Scientist: A tyrosine sits beside a hydrophobic patch edged with acidic residues on our target, the NAD-dependent protein deacetylase of Enterococcus faecalis.

The target sequence is MQDITQAEAIHWLATQQKITFLTGAGISTASGVPDYRSLKGVYQGIQQPEYLLSRTCLKTEPEKFYQFVKTLYHPDAQPNIIHQKMAQLEQMKRGKIVSQNIDGLHRKAGSQEVVDFHGNLYECYCQTCGATVPWQDYLLSDRHADCHGQIRPAITLYEEGLSEEAIEKAIQAVASADLIVIVGTSFQVHPFCDLIHYKQPTATILAINQTPLFLQQPYYFLEAKAETIFAELTIKE

The starting nanobody is QLQLVESGGGLVQAGGSMRLSCAASRNVRRFDMGWHRQAPGKQRELVAKIKFQETDYADSVKGRFTISRDNTKNTVYLQMNSLKVEDTAVYYCAAKLFGSRRTYWGQGTQVTVSS

Folding the sequences together gives this model.
């Protein structure tokens, strides 16, 4: 691990032409969306977030799943400067985004080719007939009006495998990069953290986080709040 | 999607060596690759797997079998040394995209170890 200055990191973000961003929940806290995956002790008592977002919970305790998953929706949340700057870089064909987040904020900022590695809360479907269901209807009932099947969000639950399409797009994004920027995540959760194995040998890794990452390979580290760095980034056409 | 074709099986005397190959239709680097085997009347069992730089083996083959891959040829190998009659089985190549629950299988290749 090598420390990097804010000025050097901003220079790289401003000049590199093939950047892939690997983003986690930490980029969305400034938008008022808490990191539900790192919550410990928030739900004191019997159950943890991992169970509440599991295939087993959805199958065997669907009302409990539904009540919990509804608490994850923040439809009034707005993208912050991090999402906005990444969307700008994507529009200029300089940036690709692979995100752990299910909050839809990258897309709300205008990013059109973001890889939703764990899916998107705001895409819902009926498990019985496969029909797309507006997420607003899901917030009113977890039953599909047409076929009475169970509705769910298109997110990867614990005990489920990731979409093969999402995995392949994520690998392609990582493999294409000269600079990989890891933002707002401790980068410890498999399989998201395994994506780093697919980078080009010559690609540089930059981590922007409040604490160092546990990477078993060389990387540059900037100890910062990502909002501060991206607010000072000037993107020139 | 992914097609796997095993080759290199056949008849070999106990104590001999044999190398199996698994040719993949796409880049094997993206997959956790493995070899399984199924002896007559038994369930299919894992023999060896390779994930990134990490290999793992069934206890019954440790020290005798080696899994490797050649990403430039999209091929995975199983080197089998000091073969025993108990190693007689159909050997299957398996591939699983990391993070996915779907496993792709080859058609299998017969390995027969004679005493």
């Amino acid at each position: 691990m090598q420390d990097i200055t804010q000025a050097e990191a901003i220079h790289w973000l401003a000049t590199q032409q093939k950047i892939t961003f690997l983003t986690g929940a930490g980029i969305s806290t400034a938008s008022g969306v808490p990191d539900y995956r790192s919550l410990k002790g928030v739900y004191q008592g019997i159950q943890q977030p991992e169970y509440l977002l599991s295939r087993t919970c959805l199958k065997t305790e669907p009302e409990k799943f539904y009540q919990f998953v509804k608490t994850l929706y923040h439809p009034d949340a707005q993208p912050n400067i991090i999402h906005q700057k990444m969307a700008q870089l994507e529009q200029m064909k300089r940036g690709k985004i692979v995100s752990q987040n299910i909050d839809g904020l990258h897309r709300k900022a205008g990013s059109q080719e973001v890889v939703d590695f764990h899916g998107n809360l705001y895409e819902c479907y009926c498990q019985t007939c496969g029909a797309t269901v507006p997420w607003q209807d899901y917030l009113l009932s977890d039953r599909h009006a047409d076929c009475h099947g169970q509705i769910r969000p298109a997110i990867t639950l614990y005990e489920e495998g990731l979409s093969e399409e999402a995995i392949e797009k994520a690998i392609q994004a990582v493999a294409s990069a000269d600079l990989i920027v890891i933002v707002g995540t401790s980068f410890q959760v498999h399989p998201f953290c395994d994506l780093i194995h697919y980078k080009q040998p010559t690609a540089t890794i930059l981590a922007i986080n409040q604490t160092p990452l546990f990477l078993q390979q060389p990387y540059y580290f900037l100890e910062a709040k990502a909002e501060t760095i991206f607010a000072e980034l000037t993107i020139k056409e | 999607q992914l097609q796997l074709v095993e080759s290199g099986g056949g008849l070999v005397q106990a104590g001999g060596s044999m190398r199996l190959s698994c040719a993949a239709s796409r880049n094997v680097r993206r997959f956790d690759m493995g070899w399984h085997r199924q002896a007559p009347g038994k369930q299919r069992e894992l023999v060896a797997k390779i994930k990134f730089q990490e290999t793992d083996y069934a206890d019954s083959v440790k020290g005798r079998f080696t899994i490797s891959r050649d990403n430039t040829k999209n091929t995975v190998y199983l080197q089998m040394n000091s073969l025993k009659v108990e190693d007689t089985a159909v050997y299957y190549c398996a591939a699983k995209l990391f993070g996915s629950r779907r496993t792709y299988w080859g058609q299998g290749t017969q390995v027969t170890v004679s005493s």

Colleague: Structures here are modeled, so every binding effect is a prediction, not a measurement. Numbering is sequential along each chain, with no antibody scheme, and any number above 115 belongs to the target.

Scientist: Take glutamine in place of Phe52, lysine in place of Ser100 and asparagine in place of Arg102. Phe52, in CDR2, rests against target Asp194, His197 and Tyr198; the others, in CDR3, only graze the target. What's the predicted binding outcome?

Colleague: A reduction, and no reliable pose emerges. Losing the aromatic packing may contribute, but the mutations aren't separated.

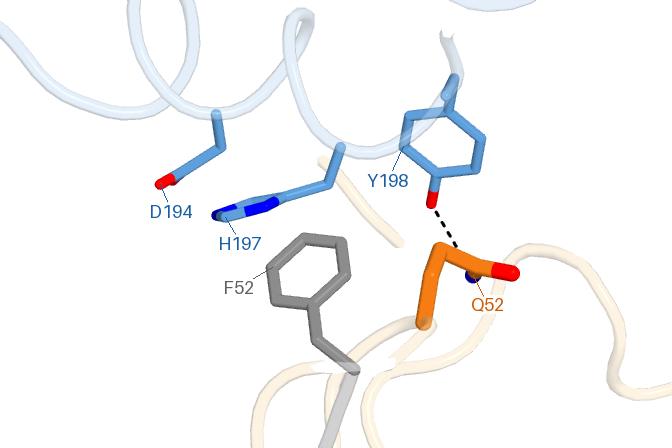
Glutamine (orange) in place of Phe52 (gray), with target Asp194, His197 and Tyr198 (blue). Only one of the repeated predictions is pictured each time, with dashes for its possible hydrogen bonds; the text counts only contacts that most of the models share.

Scientist: What do tyrosine in place of Arg30, glutamate in place of Gln53 and threonine in place of Arg101 do to affinity? Arg30, in CDR1, touches target Ile171, Gln53 has no stable partner, and Arg101 lies along Glu159 to Gly161, hydrogen-bonding to Glu159's backbone.

Colleague: They raise predicted affinity, making this the baseline. Tyr30 still touches Ile171, Glu53 stays free and Thr101 just brushes Gly161, so the contacts don't explain the gain.

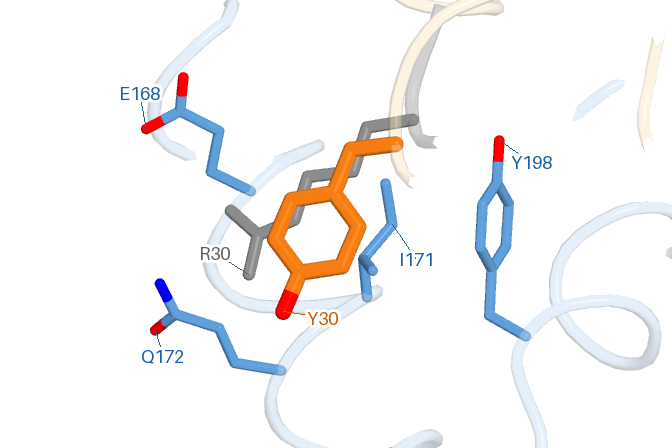
Tyrosine in place of Arg30, with target Ile171 and Tyr198.

Scientist: Arg29 leans on target Tyr198 and hydrogen-bonds to its backbone. Does the variant with leucine in its place lose affinity?

Colleague: Yes, slightly, in the prediction. Leu29 has no lasting contact, and gains elsewhere at target Glu164 apparently fall short of compensating.

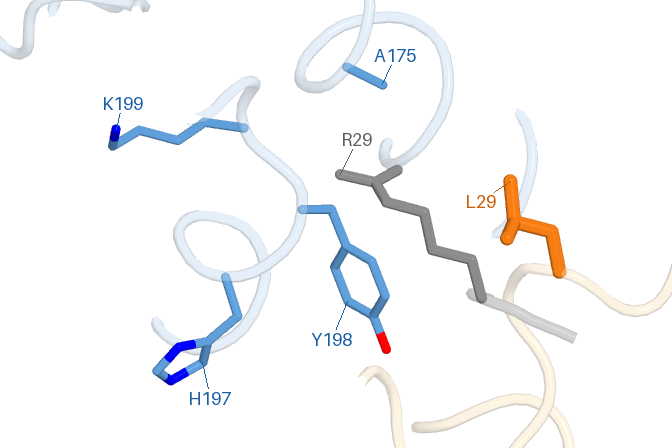
Leucine in place of Arg29, with target Ala175 and Tyr198.

Scientist: What's the outcome of tyrosine in place of Phe52, which meets Asp194, His197 and Tyr198?

Colleague: No meaningful shift in computed binding, so phenylalanine stays. The ring loses Asp194 but keeps His197 and Tyr198, which seems sufficient.

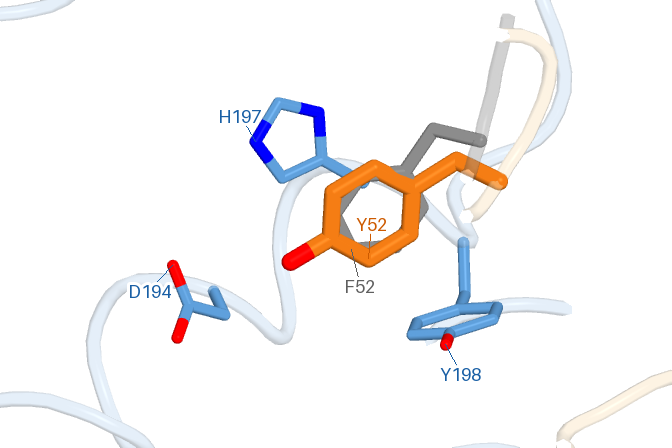
Tyrosine in place of Phe52, with target Asp194, His197 and Tyr198.

Scientist: What do isoleucine in place of Tyr30, valine in place of Met33 and leucine in place of Thr101 do? Tyr30 contacts Ile171, Met33 has no steady partner, and Thr101 skims Gly161.

Colleague: They raise modeled affinity and all carry forward. Ile30 keeps Ile171 and adds packing and a backbone hydrogen bond with Tyr198. Leu101 covers target Glu160 and Gly161, Ser100 hydrogen-bonds to Glu164, and Val33 remains uninvolved. Both loops may fit more closely, though no single mutation earns the credit.

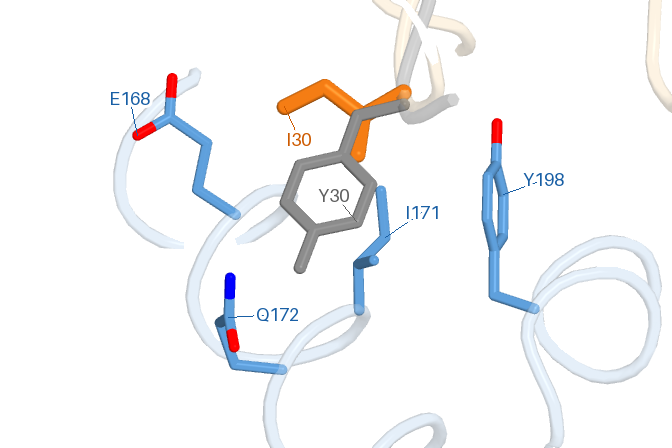
Isoleucine in place of Tyr30, with target Glu168, Ile171 and Tyr198.

Scientist: Glu53 makes no stable target contact. Does the variant with glycine in its place lose affinity?

Colleague: No, it gains predicted affinity and becomes the baseline. Gly53 makes no contact either, and Arg29 loses its bond to Tyr198, so contacts offer no explanation. Removing negative charge near an acidic site, or freeing the backbone, might help.

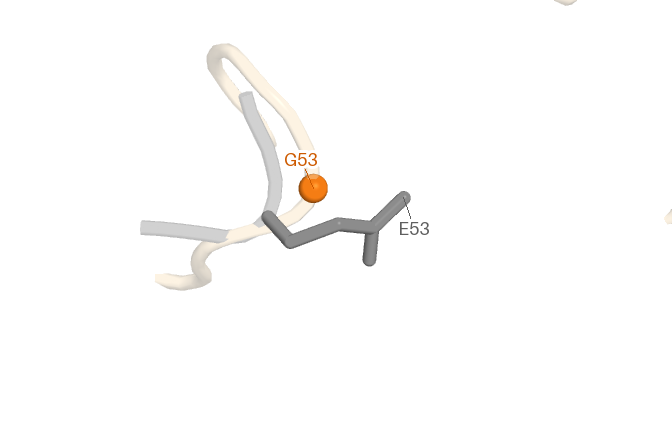
Glycine in place of Glu53, with no target residue close enough to show.

Scientist: Consider tyrosine in place of Ile30, methionine in place of Val33 and arginine in place of Leu101. Ile30 engages Glu168, Ile171 and Tyr198, Val33 is free, and Leu101 covers Glu160 and Gly161. What's the outcome?

Colleague: A reduction in expected binding. Arg101 bonds to Glu159's backbone and Met33 stays free, but Tyr30 loses the backbone bond to Tyr198, and Ser100 its bond to Glu164. Those losses may outweigh the gains.

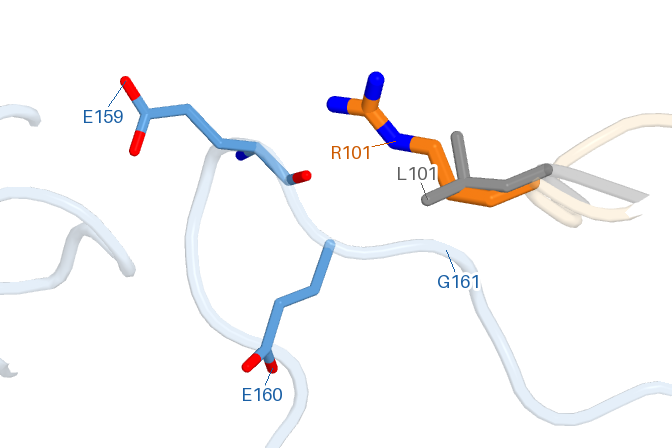
Arginine in place of Leu101, with target Glu159, Glu160 and Gly161.

Scientist: What do histidine in place of Arg26, isoleucine in place of Leu101 and asparagine in place of Tyr104 do? Arg26 forms a salt bridge with Glu168, Leu101 lies on Glu160 and Gly161, and Tyr104 packs and hydrogen-bonds with Glu164.

Colleague: They lower predicted affinity. The nanobody shifts, His26 bonds to Glu164, and Ile101 and Asn104 lose touch with the target. Probably too many supports disappear together.

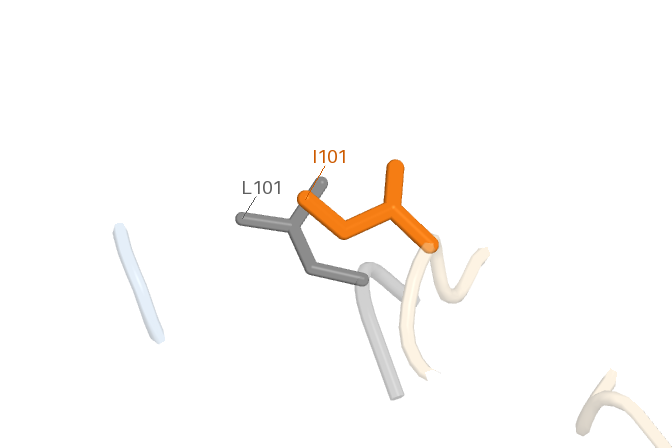
Isoleucine in place of Leu101, with the old binder overlaid on the new pose and no target residue nearby.

Scientist: Does a variant with tyrosine in place of Ile30, methionine in place of Gly99 and lysine in place of Ser100 lose affinity? Ile30 meets Glu168, Ile171 and Tyr198, Gly99 pairs backbone to backbone with target Leu162, and Ser100 bonds to Glu164.

Colleague: Yes, the predicted loss is large, and the pose is uncertain. A side chain at 99 could obstruct the backbone pairing, though that mutation isn't isolated.

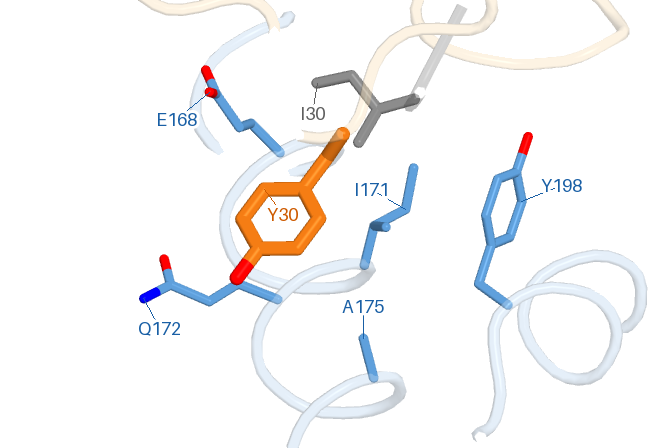
Tyrosine in place of Ile30, with target Glu168, Ile171 and Tyr198.

Scientist: What's the outcome of glutamate in place of Thr103, a CDR3 residue without steady target contact?

Colleague: No meaningful shift in modeled binding, and the baseline stands. Glu103 also stays off the target, which probably explains the tolerance.

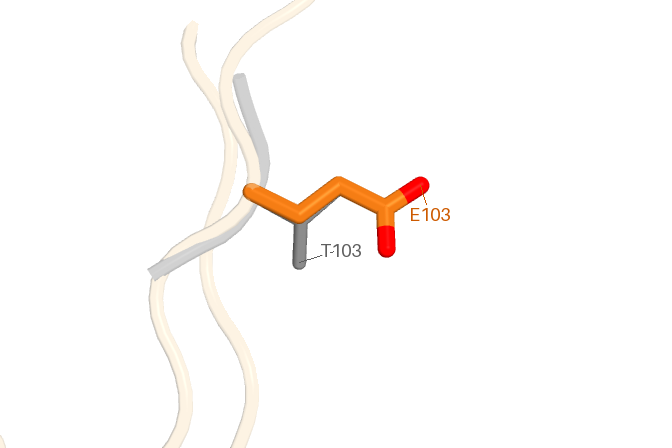
Glutamate in place of Thr103, with no target residue close enough to show.

Scientist: Arg29 now only grazes Tyr198. What does tryptophan in its place do to affinity?

Colleague: It raises computed affinity and joins the baseline. Trp29 settles against target Ile171 and Ala175. Its broad ring plausibly covers hydrophobic surface that leucine doesn't reach.

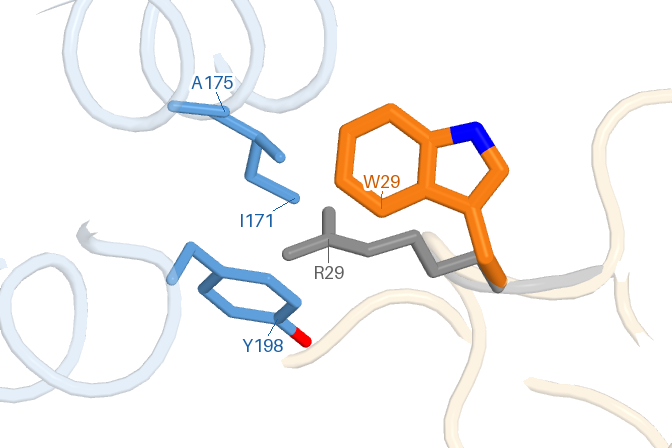
Tryptophan in place of Arg29, with target Ile171, Ala175 and Tyr198.

Scientist: Does the variant with only asparagine in place of Tyr104, a partner of Glu164, lose affinity?

Colleague: Yes, predicted affinity falls. Asn104 seems too short to retain the packing and hydrogen bond, and a new salt bridge from Arg102 to Glu164 doesn't make up for them.

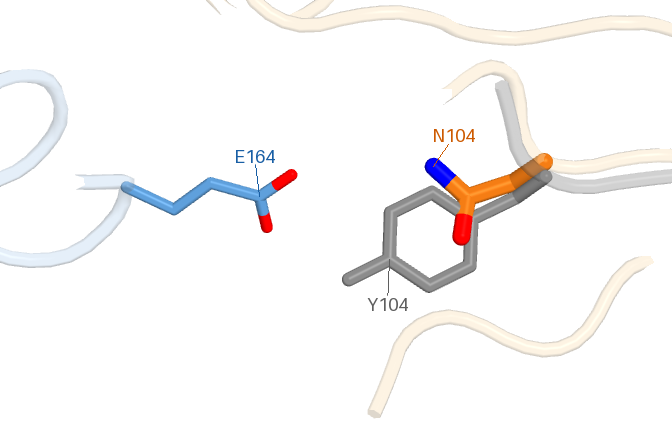
Asparagine in place of Tyr104, with target Glu164.

Scientist: Take serine in place of Arg26, methionine in place of Phe52 and lysine in place of Phe98. Arg26 pairs with Glu168, and Phe52 meets Asp194, His197 and Tyr198. Phe98 nestles among target Phe117, Ile167, Ile171, Pro191, Asp194, Leu195 and Tyr198. What's the outcome?

Colleague: A large reduction in predicted binding, with no dependable pose. Burying lysine's charge in that mostly nonpolar pocket is a likely cost, though the other mutations may contribute.

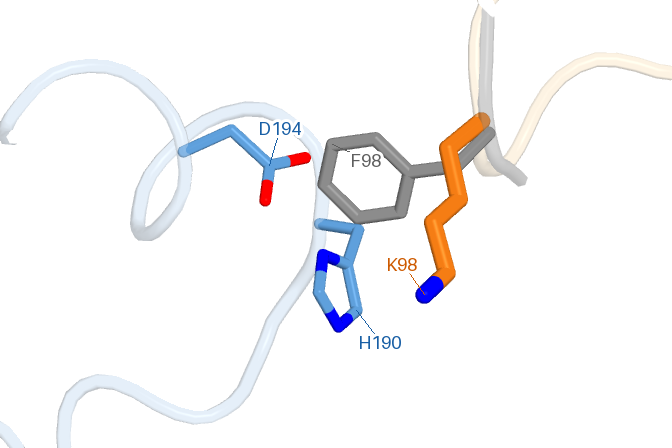
Lysine in place of Phe98, with target His190 and Asp194 and the old binder overlaid on the new pose.

Scientist: What does leucine in place of Phe98 do in that same pocket?

Colleague: Nothing meaningful; expected affinity holds steady, and Phe98 stays. Leu98 keeps only Pro191 and Asp194, and Ile30 loses its backbone bond, so the contacts don't explain the tolerance. Remaining nonpolar may be enough.

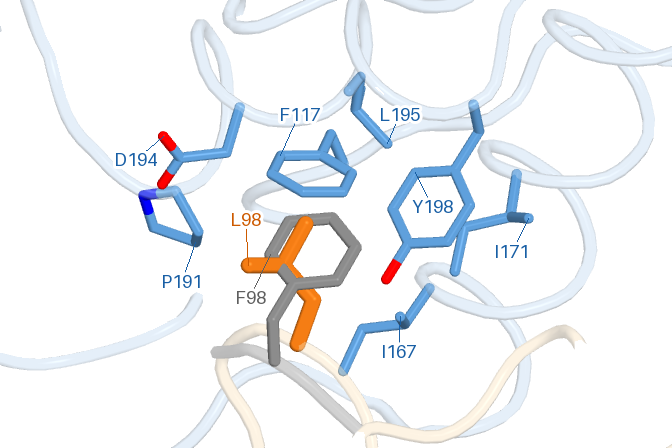
Leucine in place of Phe98, with target Phe117, Pro191, Asp194 and Leu195.

Scientist: Is affinity lost with phenylalanine in place of Trp29, tyrosine in place of Ile30 and isoleucine in place of Leu97? Trp29 covers Ile171 and Ala175, Ile30 meets Glu168, Ile171 and Tyr198, and Leu97 rests on Glu164, Ile167 and Glu168.

Colleague: Yes, heavily, by prediction. Phe29 merely brushes Tyr198, Tyr30 loses Glu168, and Phe98 loses Phe117, while Ile97 keeps the same partners. Poorer CDR1 packing may be part of the cause.

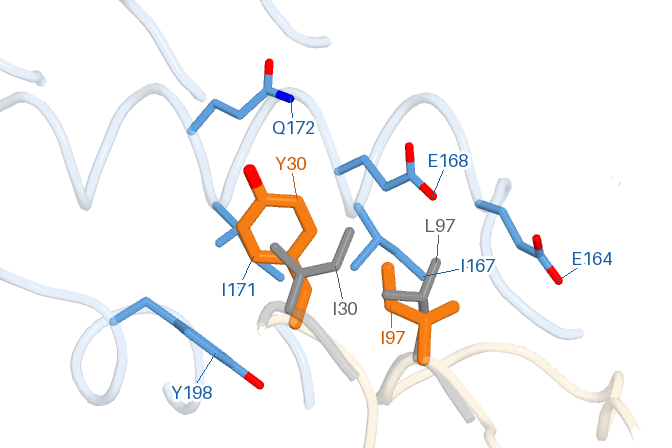
Isoleucine in place of Leu97 and tyrosine in place of Ile30, with target Glu164, Ile167, Glu168 and Ile171.

Scientist: What's the outcome of tyrosine in place of Phe98, in the pocket around Phe117 and Leu195?

Colleague: A reduction in computed binding. Tyr98 hydrogen-bonds to Asp194 but packs only there and on Pro191, while Ile30 and Ser100 lose their hydrogen bonds. Since leucine sheds similar packing without penalty, the polar hydroxyl may be unsettling the loop.

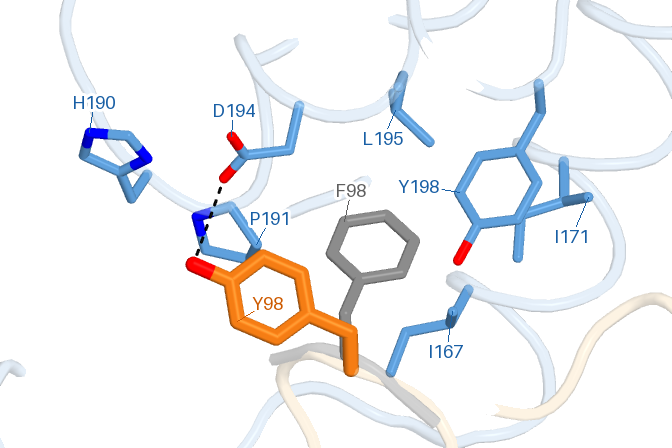
Tyrosine in place of Phe98, with target Pro191, Asp194 and Leu195.

Scientist: What does arginine in place of Leu101, over Glu160 and Gly161, do by itself?

Colleague: Predicted affinity holds steady, and leucine stays. Arg101 keeps that packing and bonds to Glu159's backbone, perhaps offsetting Ser100's lost bond to Glu164. This suggests the earlier loss alongside Tyr30 and Met33 involves those mutations.

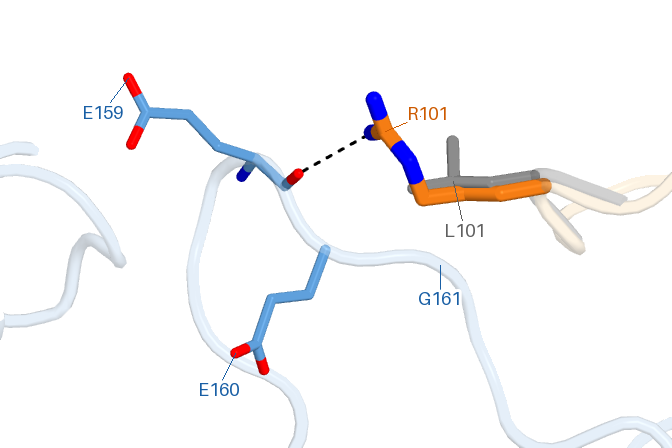
Arginine in place of Leu101, with target Glu159, Glu160 and Gly161.

Scientist: Which design comes out best?

Colleague: The baseline carrying Trp29, Ile30, Val33, Gly53 and Leu101. It is predicted to bind far better than the start, with a confidently modeled interface.

Its sequence is QLQLVESGGGLVQAGGSMRLSCAASRNVWIFDVGWHRQAPGKQRELVAKIKFGETDYADSVKGRFTISRDNTKNTVYLQMNSLKVEDTAVYYCAAKLFGSLRTYWGQGTQVTVSS

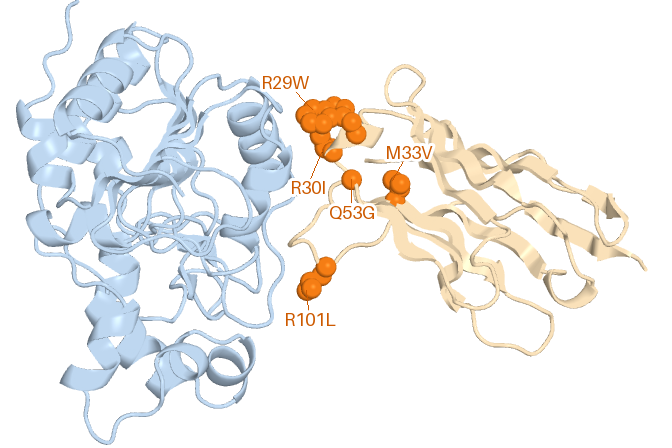
The final complex, with the target pale blue, the binder pale orange and side chains that differ from the start as orange spheres.

Scientist: So what does this target want from a binder?

Colleague: The predictions favor a nonpolar residue, phenylalanine or leucine, at binder position 98, with tryptophan at 29 and isoleucine at 30 over target Ile171. Either phenylalanine or tyrosine suits 52, against His197 and Tyr198. Around that core, they favor keeping Tyr104 on Glu164 and, less certainly, Ser100 beside it, Leu97 on Ile167, Arg26 paired with Glu168 and Gly99 against Leu162. Position 101 accepts leucine or arginine, and glycine beats glutamate at 53. They disfavor a hydroxyl at 98, leucine at 29 and asparagine at 104, and, judging only from combined mutations, a charge at 98 or bulk at 99 and 100.